# Fitting a minibinder to a helical face of GlcG

How does a small protein grip a surface that mixes short side chains with long, flexible ones? The site on protein GlcG from *Seminavis robusta* is largely helical. It is rich in alanine, which offers little to wrap around, and carries greasy methionine, leucine and isoleucine alongside polar threonine, glutamine and lysine. A binder has to cover the nonpolar parts without taking water from polar groups and leaving them unpaired.

The target sequence, which may be a single domain of the protein: MSATDNLPVSYIEPSGVLTPAAAMIGMTAALKTAAQAKWEVTVCICDAGGVPIHVQRTANAFPASYDIACGKAKSAALFRKETGLLEDSVNGGRSALLSSPFVLMRGGIPVLWNNGTQACGAVGVSGVQADQDETVARAAVDAMTAAFSMSSRSKL

The starting minibinder, 76 residues long: EIVIYAPPFDLEEGESELVGVVVEYKGKELYPAAILYRKDGKVYANIDKFGIFEIDLDKAKELSPLIAKYTLIPVN

Predicted starting complex, target first:
């Protein structure tokens, strides 16, 4: 330790940034899942700030599904939790959440990394029933999460 | 048999495209990135961590306008 080391503080921390390649991986998994089930959806993949990286609406997904999917993604990113938990809280009596400017509907799932300590993005899906939206969103998140680990598992 | 799911592509000779793929391999799904490219009239997938394969266009199956299933041919 030199005499110049006075206070071990950091004002800037490194964080994970969801890349376009990772978003492409998640989108392919989501669209595969939706296609196999014959579901028409909008899939939104956003960064940690809730800003969309990749949005795809299938040909017959109703137009409002765009705004709803993006809203679910934003909520999941910024709350760092599944929007289904937010929906359950409202349905369980925490109606004060309805005053928030966030979409509180099931179908948004955060992309967590670094042992779950950070969110690097999220996926939001709309177009079918809430549990089906969630299934598609989870397929995207699971694919991206698996890809984060693949470099360490490529030697299996 | 190695199968991938990927967006449909429209590649001319010498063109390439970065995509995410779902790979079905030994009963498991893997989620690498890949570069699809056309060379000498054939289409190849350079799949991160898996290497280069030819796409068997005769076995291609469209699942939707946005996703298709392809069978891979080993390059050797």
């Amino acid at each position: 330790m030199s005499a110049t080391d006075n206070l071990p503080v950091s004002y800037i921390e490194p964080s994970g940034v969801l890349t376009p390649a990772a978003a492409m991986i998640g989108m392919t998994a989501a669209l595969k899942t939706a296609a196999q089930a014959k579901w028409e959806v909008t899939v939104c993949i956003c960064d940690a700030g809730g800003v969309p990286i990749h949005v795809q609406r299938t040909a017959n997904a109703f137009p409002a599904s765009y705004d709803i999917a993006c809203g679910k993604a934003k909520s999941a990113a910024l709350f760092r939790k599944e929007t289904g938990l937010l929906e359950d809280s409202v349905n369980g009596g925490r109606s004060a959440l309805l005053s928030s400017p966030f979409v509180l509907m099931r179908g948004g799932i955060p992309v967590l990394w670094n042992n779950g300590t950070q969110a690097c993005g999220a996926v939001g899906v709309s177009g079918v029933q809430a549990d089906q939206d969630e299934t598609v969103a989870r397929a995207a998140v699971d694919a991206m999460t698996a890809a984060f680990s693949m470099s360490s598992r490529s030697k299996l | 048999e190695i199968v991938i799911y990927a967006p449909p592509f429209d590649l001319e000779e010498g063109e390439s495209e970065l995509v995410g793929v779902v790979v079905e391999y030994k009963g498991k799904e893997l989620y690498p990135a890949a570069i699809l490219y056309r060379k000498d009239g054939k289409v190849y997938a350079n799949i991160d961590k898996f290497g280069i394969f030819e796409i068997d266009l005769d076995k291609a199956k469209e699942l939707s306008p946005l996703i298709a299933k392809y069978t891979l041919i080993p390059v050797n």

No affinity has been measured here, and every structure and outcome is a computed prediction. A script chooses the substitutions, all in the binder, and each mutant is built on and compared with the best design so far, the current lead.

## 1. E29D

Shortening binder E29 to aspartate is predicted to be strongly deleterious. In the starting design, this strand glutamate forms a salt bridge with target K32. The mutant cannot be placed on the target with confidence, so its contacts are unknown. Aspartate keeps the negative charge but is one methylene shorter, which suggests that reach matters as well as charge.

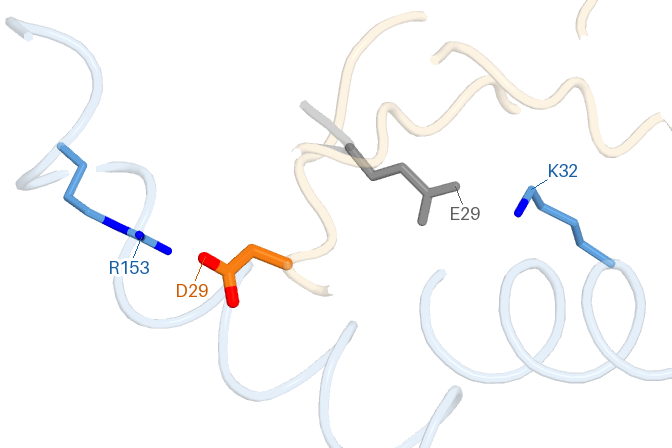
E29D overlaid on the earlier design's pose near target K32 and R153, with the old side chain in gray, the new one in orange and target residues in blue. The close-ups each come from a single predicted structure, whose polar contacts are dashed; the text counts only contacts that most of the models share.

## 2. E29R

Arginine at the same position is predicted to be very harmful. Again, no reliable complex emerges. Arginine has ample length, but it would offer target K32 a like charge in place of a salt bridge. Taken together, the two substitutions imply that this position needs both the charge and the length of glutamate. The starting design remains the current lead.

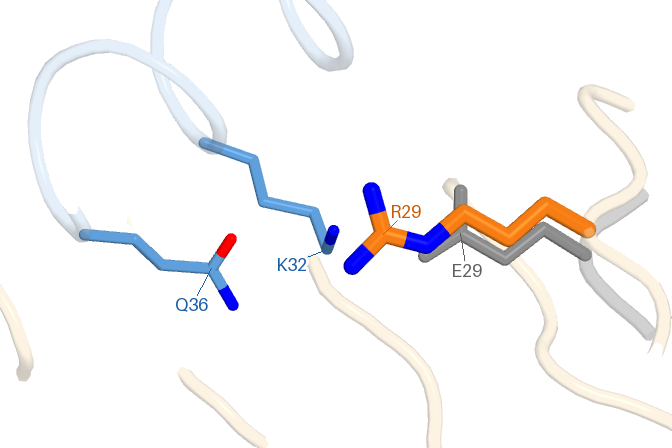
E29R overlaid on the earlier design's pose, with target K32 and Q36.

## 3. G20Y

Replacing binder G20 with tyrosine is predicted to be neutral. The glycine makes a backbone hydrogen bond to target T28, and tyrosine preserves it while laying its ring against target A21, M24 and I25.

Elsewhere, binder Y5 gains a hydrogen bond to target Q36, and binder Y31 meets target I25. However, binder L18, K49 and I67 lose their packing against target M24, M150 and T28, respectively. The gains and losses plausibly cancel, and G20 stays.

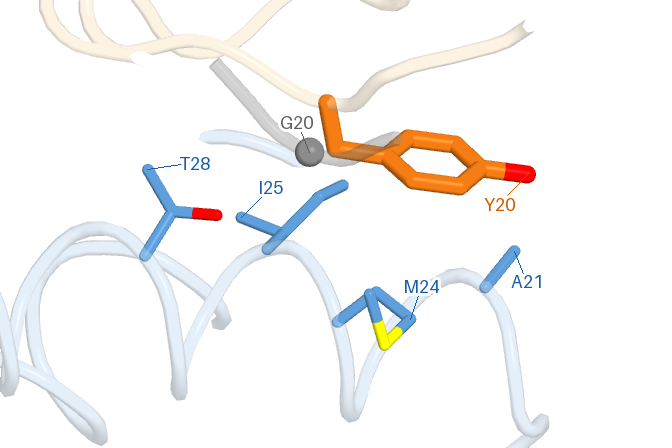
G20Y with target A21, M24, I25 and T28.

## 4. I67Y

The substitution I67Y is predicted to be highly deleterious. Binder I67 sits on a strand and nestles against target T28, L31 and K32, whereas the tyrosine mutant has no dependable binding geometry. Isoleucine is compact and nonpolar, well suited to lying against a helix. A long, flat ring may simply not fit the same space.

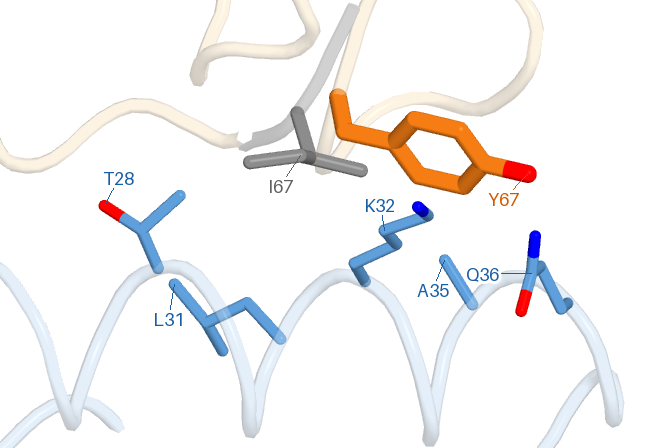
I67Y with target T28, L31, K32, A35 and Q36.

## 5. S64V

Changing binder S64 to valine is predicted to be severely harmful. This strand serine only grazes target A35, yet with valine the binder's position becomes uncertain. So light a contact does not explain the size of the loss. The branched side chain might crowd its neighbors, or the binder might need the hydroxyl to hold its local shape.

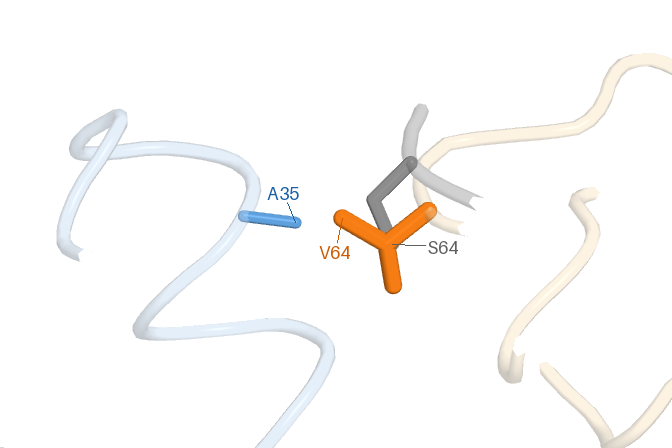
S64V with target A35.

## 6. F50M

Methionine in place of binder F50 is predicted to be beneficial. Neither side chain makes a persistent contact with the target from this strand position, so direct contacts do not account for the gain. One possibility is that a flexible hydrophobic chain lets the binder settle more comfortably than a rigid ring does. F50M is carried forward, and this mutant becomes the current lead.

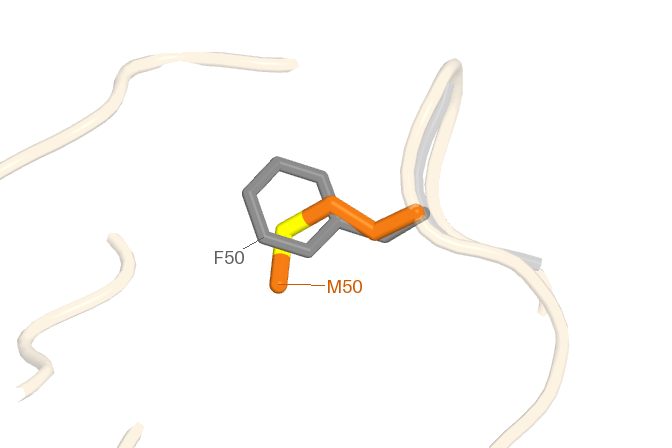
F50M, with no target residue close enough to be drawn.

## 7. Y5F

Removing the hydroxyl from binder Y5, with Y5F, is predicted to be deleterious. Both rings rest against target K32 from the binder's first strand, so the packing does not reveal the cause. The hydroxyl may help by keeping the ring's tip compatible with water and nearby polar groups. Tyrosine is retained.

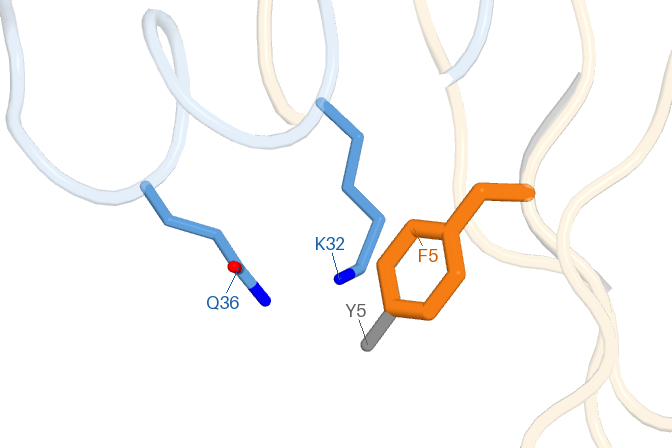
Y5F with target K32 and Q36.

## 8. L18Q

Glutamine at binder position 18 is predicted to be very harmful. From its strand, L18 makes a hydrophobic contact with target M24, while Q18 merely brushes target A21 and M24. Binder K49 gains a hydrogen bond to the backbone of target M150, but this evidently does not compensate. The likely problem is that a polar amide covers a methionine poorly. In G20Y, which also loses the leucine's contact, the new ring supplies replacement cover.

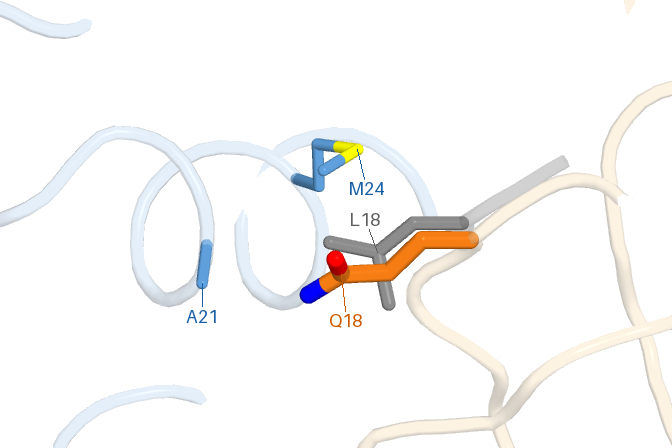
L18Q with target A21 and M24.

## 9. E24W

The E24W mutant is predicted to be strongly deleterious. In the current lead, binder E24 reaches from its strand to form a salt bridge with target K32, the lysine also involved in the first mutant. With tryptophan, no trustworthy arrangement of the complex is found. The substitution removes a charge and adds considerable bulk, and either change could be responsible.

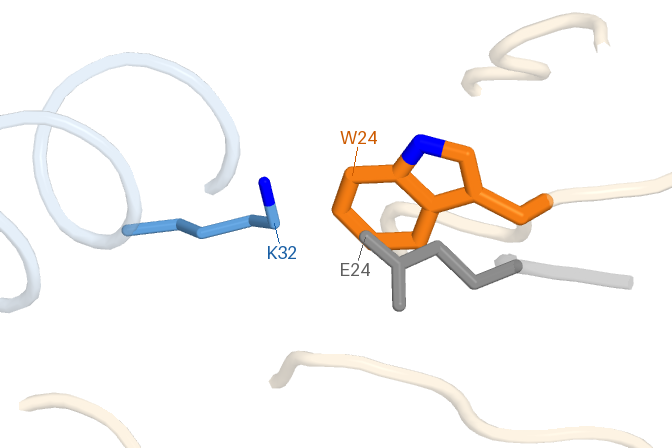
E24W overlaid on the earlier design's pose, with target K32.

## 10. L66K

Swapping binder L66 for lysine is predicted to be harmless, though no improvement. This loop leucine lies against target L31, Q56 and T58. Lysine keeps those contacts and adds a hydrogen bond to Q56. Its hydrocarbon stem can probably stand in for leucine while its amine suits the polar neighbors, but a hydrogen bond that competes with water may bring little net gain. The current lead keeps L66.

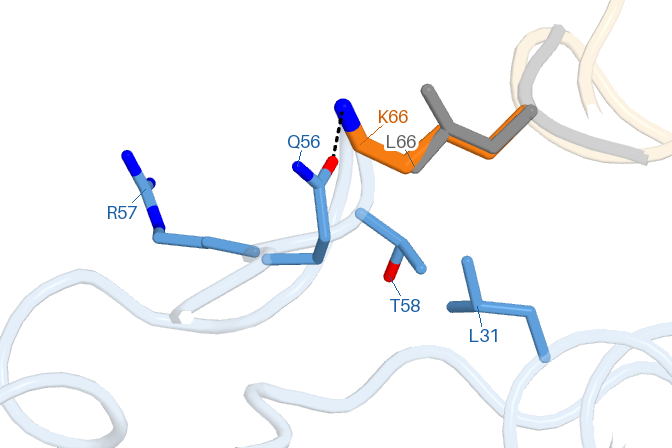
L66K with target L31, Q56, R57 and T58.

## 11. L63Q

Glutamine at binder position 63 is predicted to be neutral. In the current lead, this strand leucine only skims target A35 and Q36, and glutamine keeps a faint contact with A35. The chemical change is the same as in L18Q, but here there seems to be little hydrophobic packing to lose. The substitution is not carried forward.

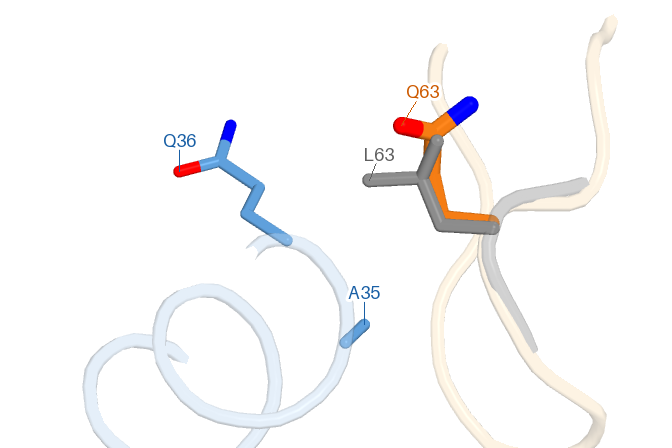
L63Q with target A35 and Q36.

## 12. P32A

Replacing binder P32 with alanine is predicted to be helpful. The proline sits in a strand and lightly touches target I25 and M150, while alanine retains only the slight contact with I25. Meanwhile, binder M50 now settles against target M150.

Proline restricts the backbone and lacks an amide hydrogen, so alanine may relax the strand or make room for the methionines to meet. P32A joins F50M in the current lead.

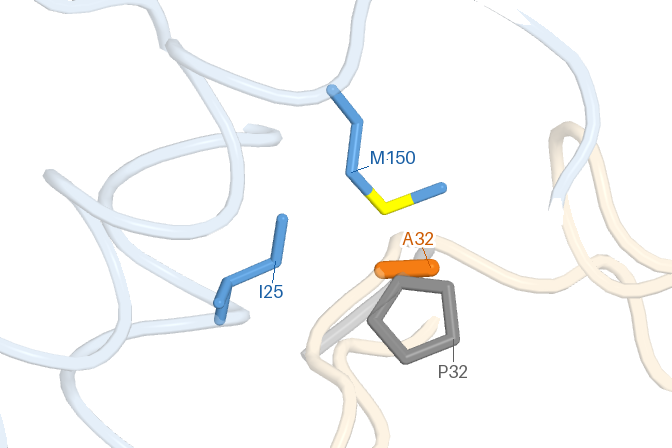
P32A with target I25 and M150.

## 13. V23T

Threonine in place of binder V23 is predicted to be highly deleterious. The valine has only a glancing contact with target L156, which threonine does not maintain. The effects spread further: binder V22 loses its packing with target T28, and binder M50 loses its contact with target M150. Since threonine has nearly the shape of valine, polarity is the likely culprit, perhaps unsettling the strand that positions V22.

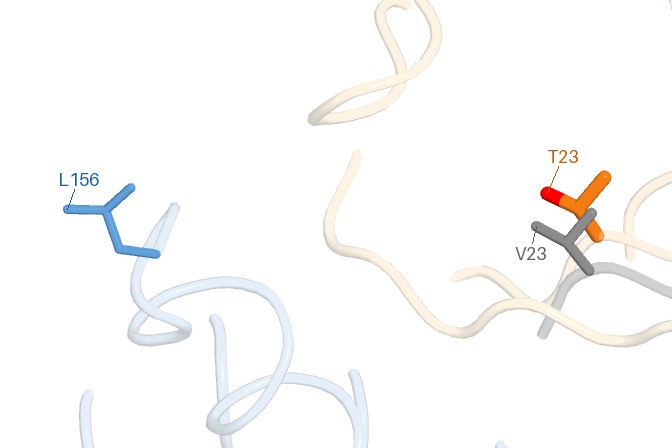
V23T with target L156.

## 14. P7N

Changing binder P7 to asparagine is predicted to be harmful. This loop proline grazes target T28, and asparagine grazes target L31 instead. Such marginal contacts say little about the loss. Proline's rigidity may be useful in this loop, even though the design fares better without it at strand position 32. P7 stays.

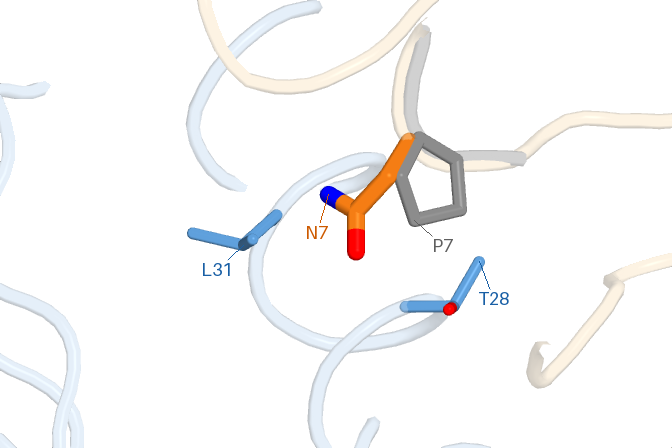
P7N with target T28 and L31.

## 15. K49G

Removing the side chain of binder K49, with K49G, is predicted to be neutral. The loop lysine leans on target M150, whereas glycine only brushes target S152, R153 and K155. The contact between binder M50 and target M150 also disappears. Packing against M150 therefore looks dispensable here, a reason for caution in crediting it with the benefit of P32A. The current lead is unchanged.

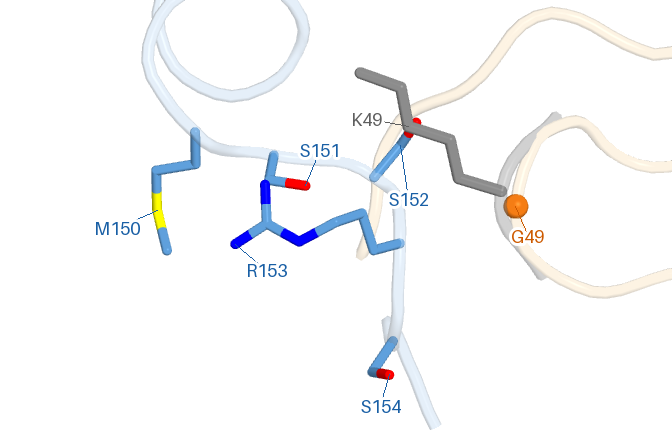
K49G with target M150, S151, S152, R153 and S154.

## 16. I67F

Phenylalanine at binder position 67 is predicted to be severely deleterious. Where isoleucine fits against target T28, L31 and K32, the ring keeps only K32. Binder V22 loses its packing with target T28 and A29, and binder Y31 gains target A29 but gives up A146. The ring appears to push the interface out of alignment. Because both phenylalanine and tyrosine fare badly here, aromatic size and shape are a likelier cause than tyrosine's hydroxyl.

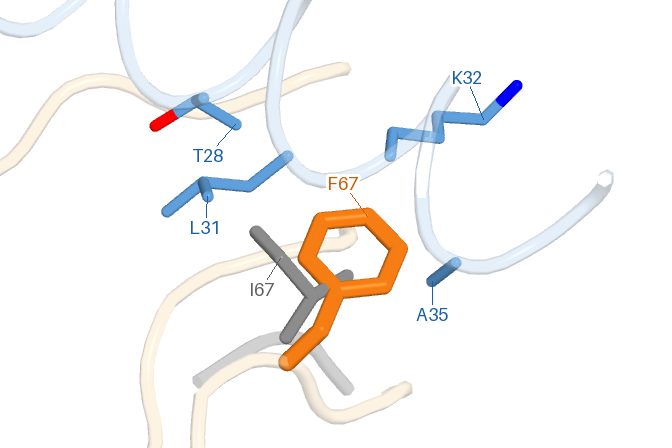
I67F with target T28, L31, K32 and A35.

## What this target wants

The best design overall is F50M/P32A. It is predicted to be a large improvement on the start, and its interface is modelled with confidence.

Its sequence: EIVIYAPPFDLEEGESELVGVVVEYKGKELYAAAILYRKDGKVYANIDKMGIFEIDLDKAKELSPLIAKYTLIPVN

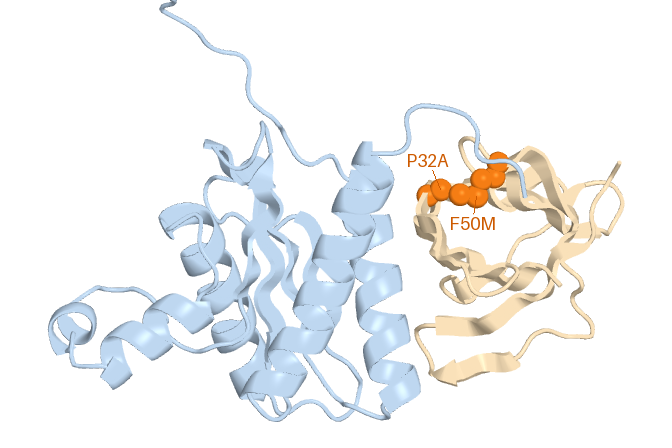
The whole final complex, with the target in pale blue, the binder in pale orange and the side chains changed by F50M/P32A as orange spheres.

The predictions favor a close fit along the target helix running through M24, T28, L31 and K32. On the binder, that means compact, branched hydrophobic side chains: L18 against target M24, V22 against target T28, A29 and K32, and I67 against target T28, L31 and K32. The backbone of binder G20 adds a hydrogen bond to target T28. Around target K32, the preferred binder residues are glutamate at 29 and 24 and tyrosine at 5, although the salt bridge from E24 is not among the final model's main contacts.

Further out, binder Y31 covers target A143 and A146, and binder Y25, M50 and F53 gather around target L156. Of these binder positions, only 50 is varied, and methionine is preferred to phenylalanine. Binder positions with little direct contact matter too, with the predictions favoring alanine at 32, valine at 23, proline at 7 and serine at 64. There is more freedom at binder positions 20, 49, 63 and 66, where the substitutions tried make little difference.

The changes the predictions disfavor most in the binder are aromatic rings at 67, a shorter or positively charged side chain at 29, tryptophan at 24, valine at 64, and polar replacements for L18 or V23.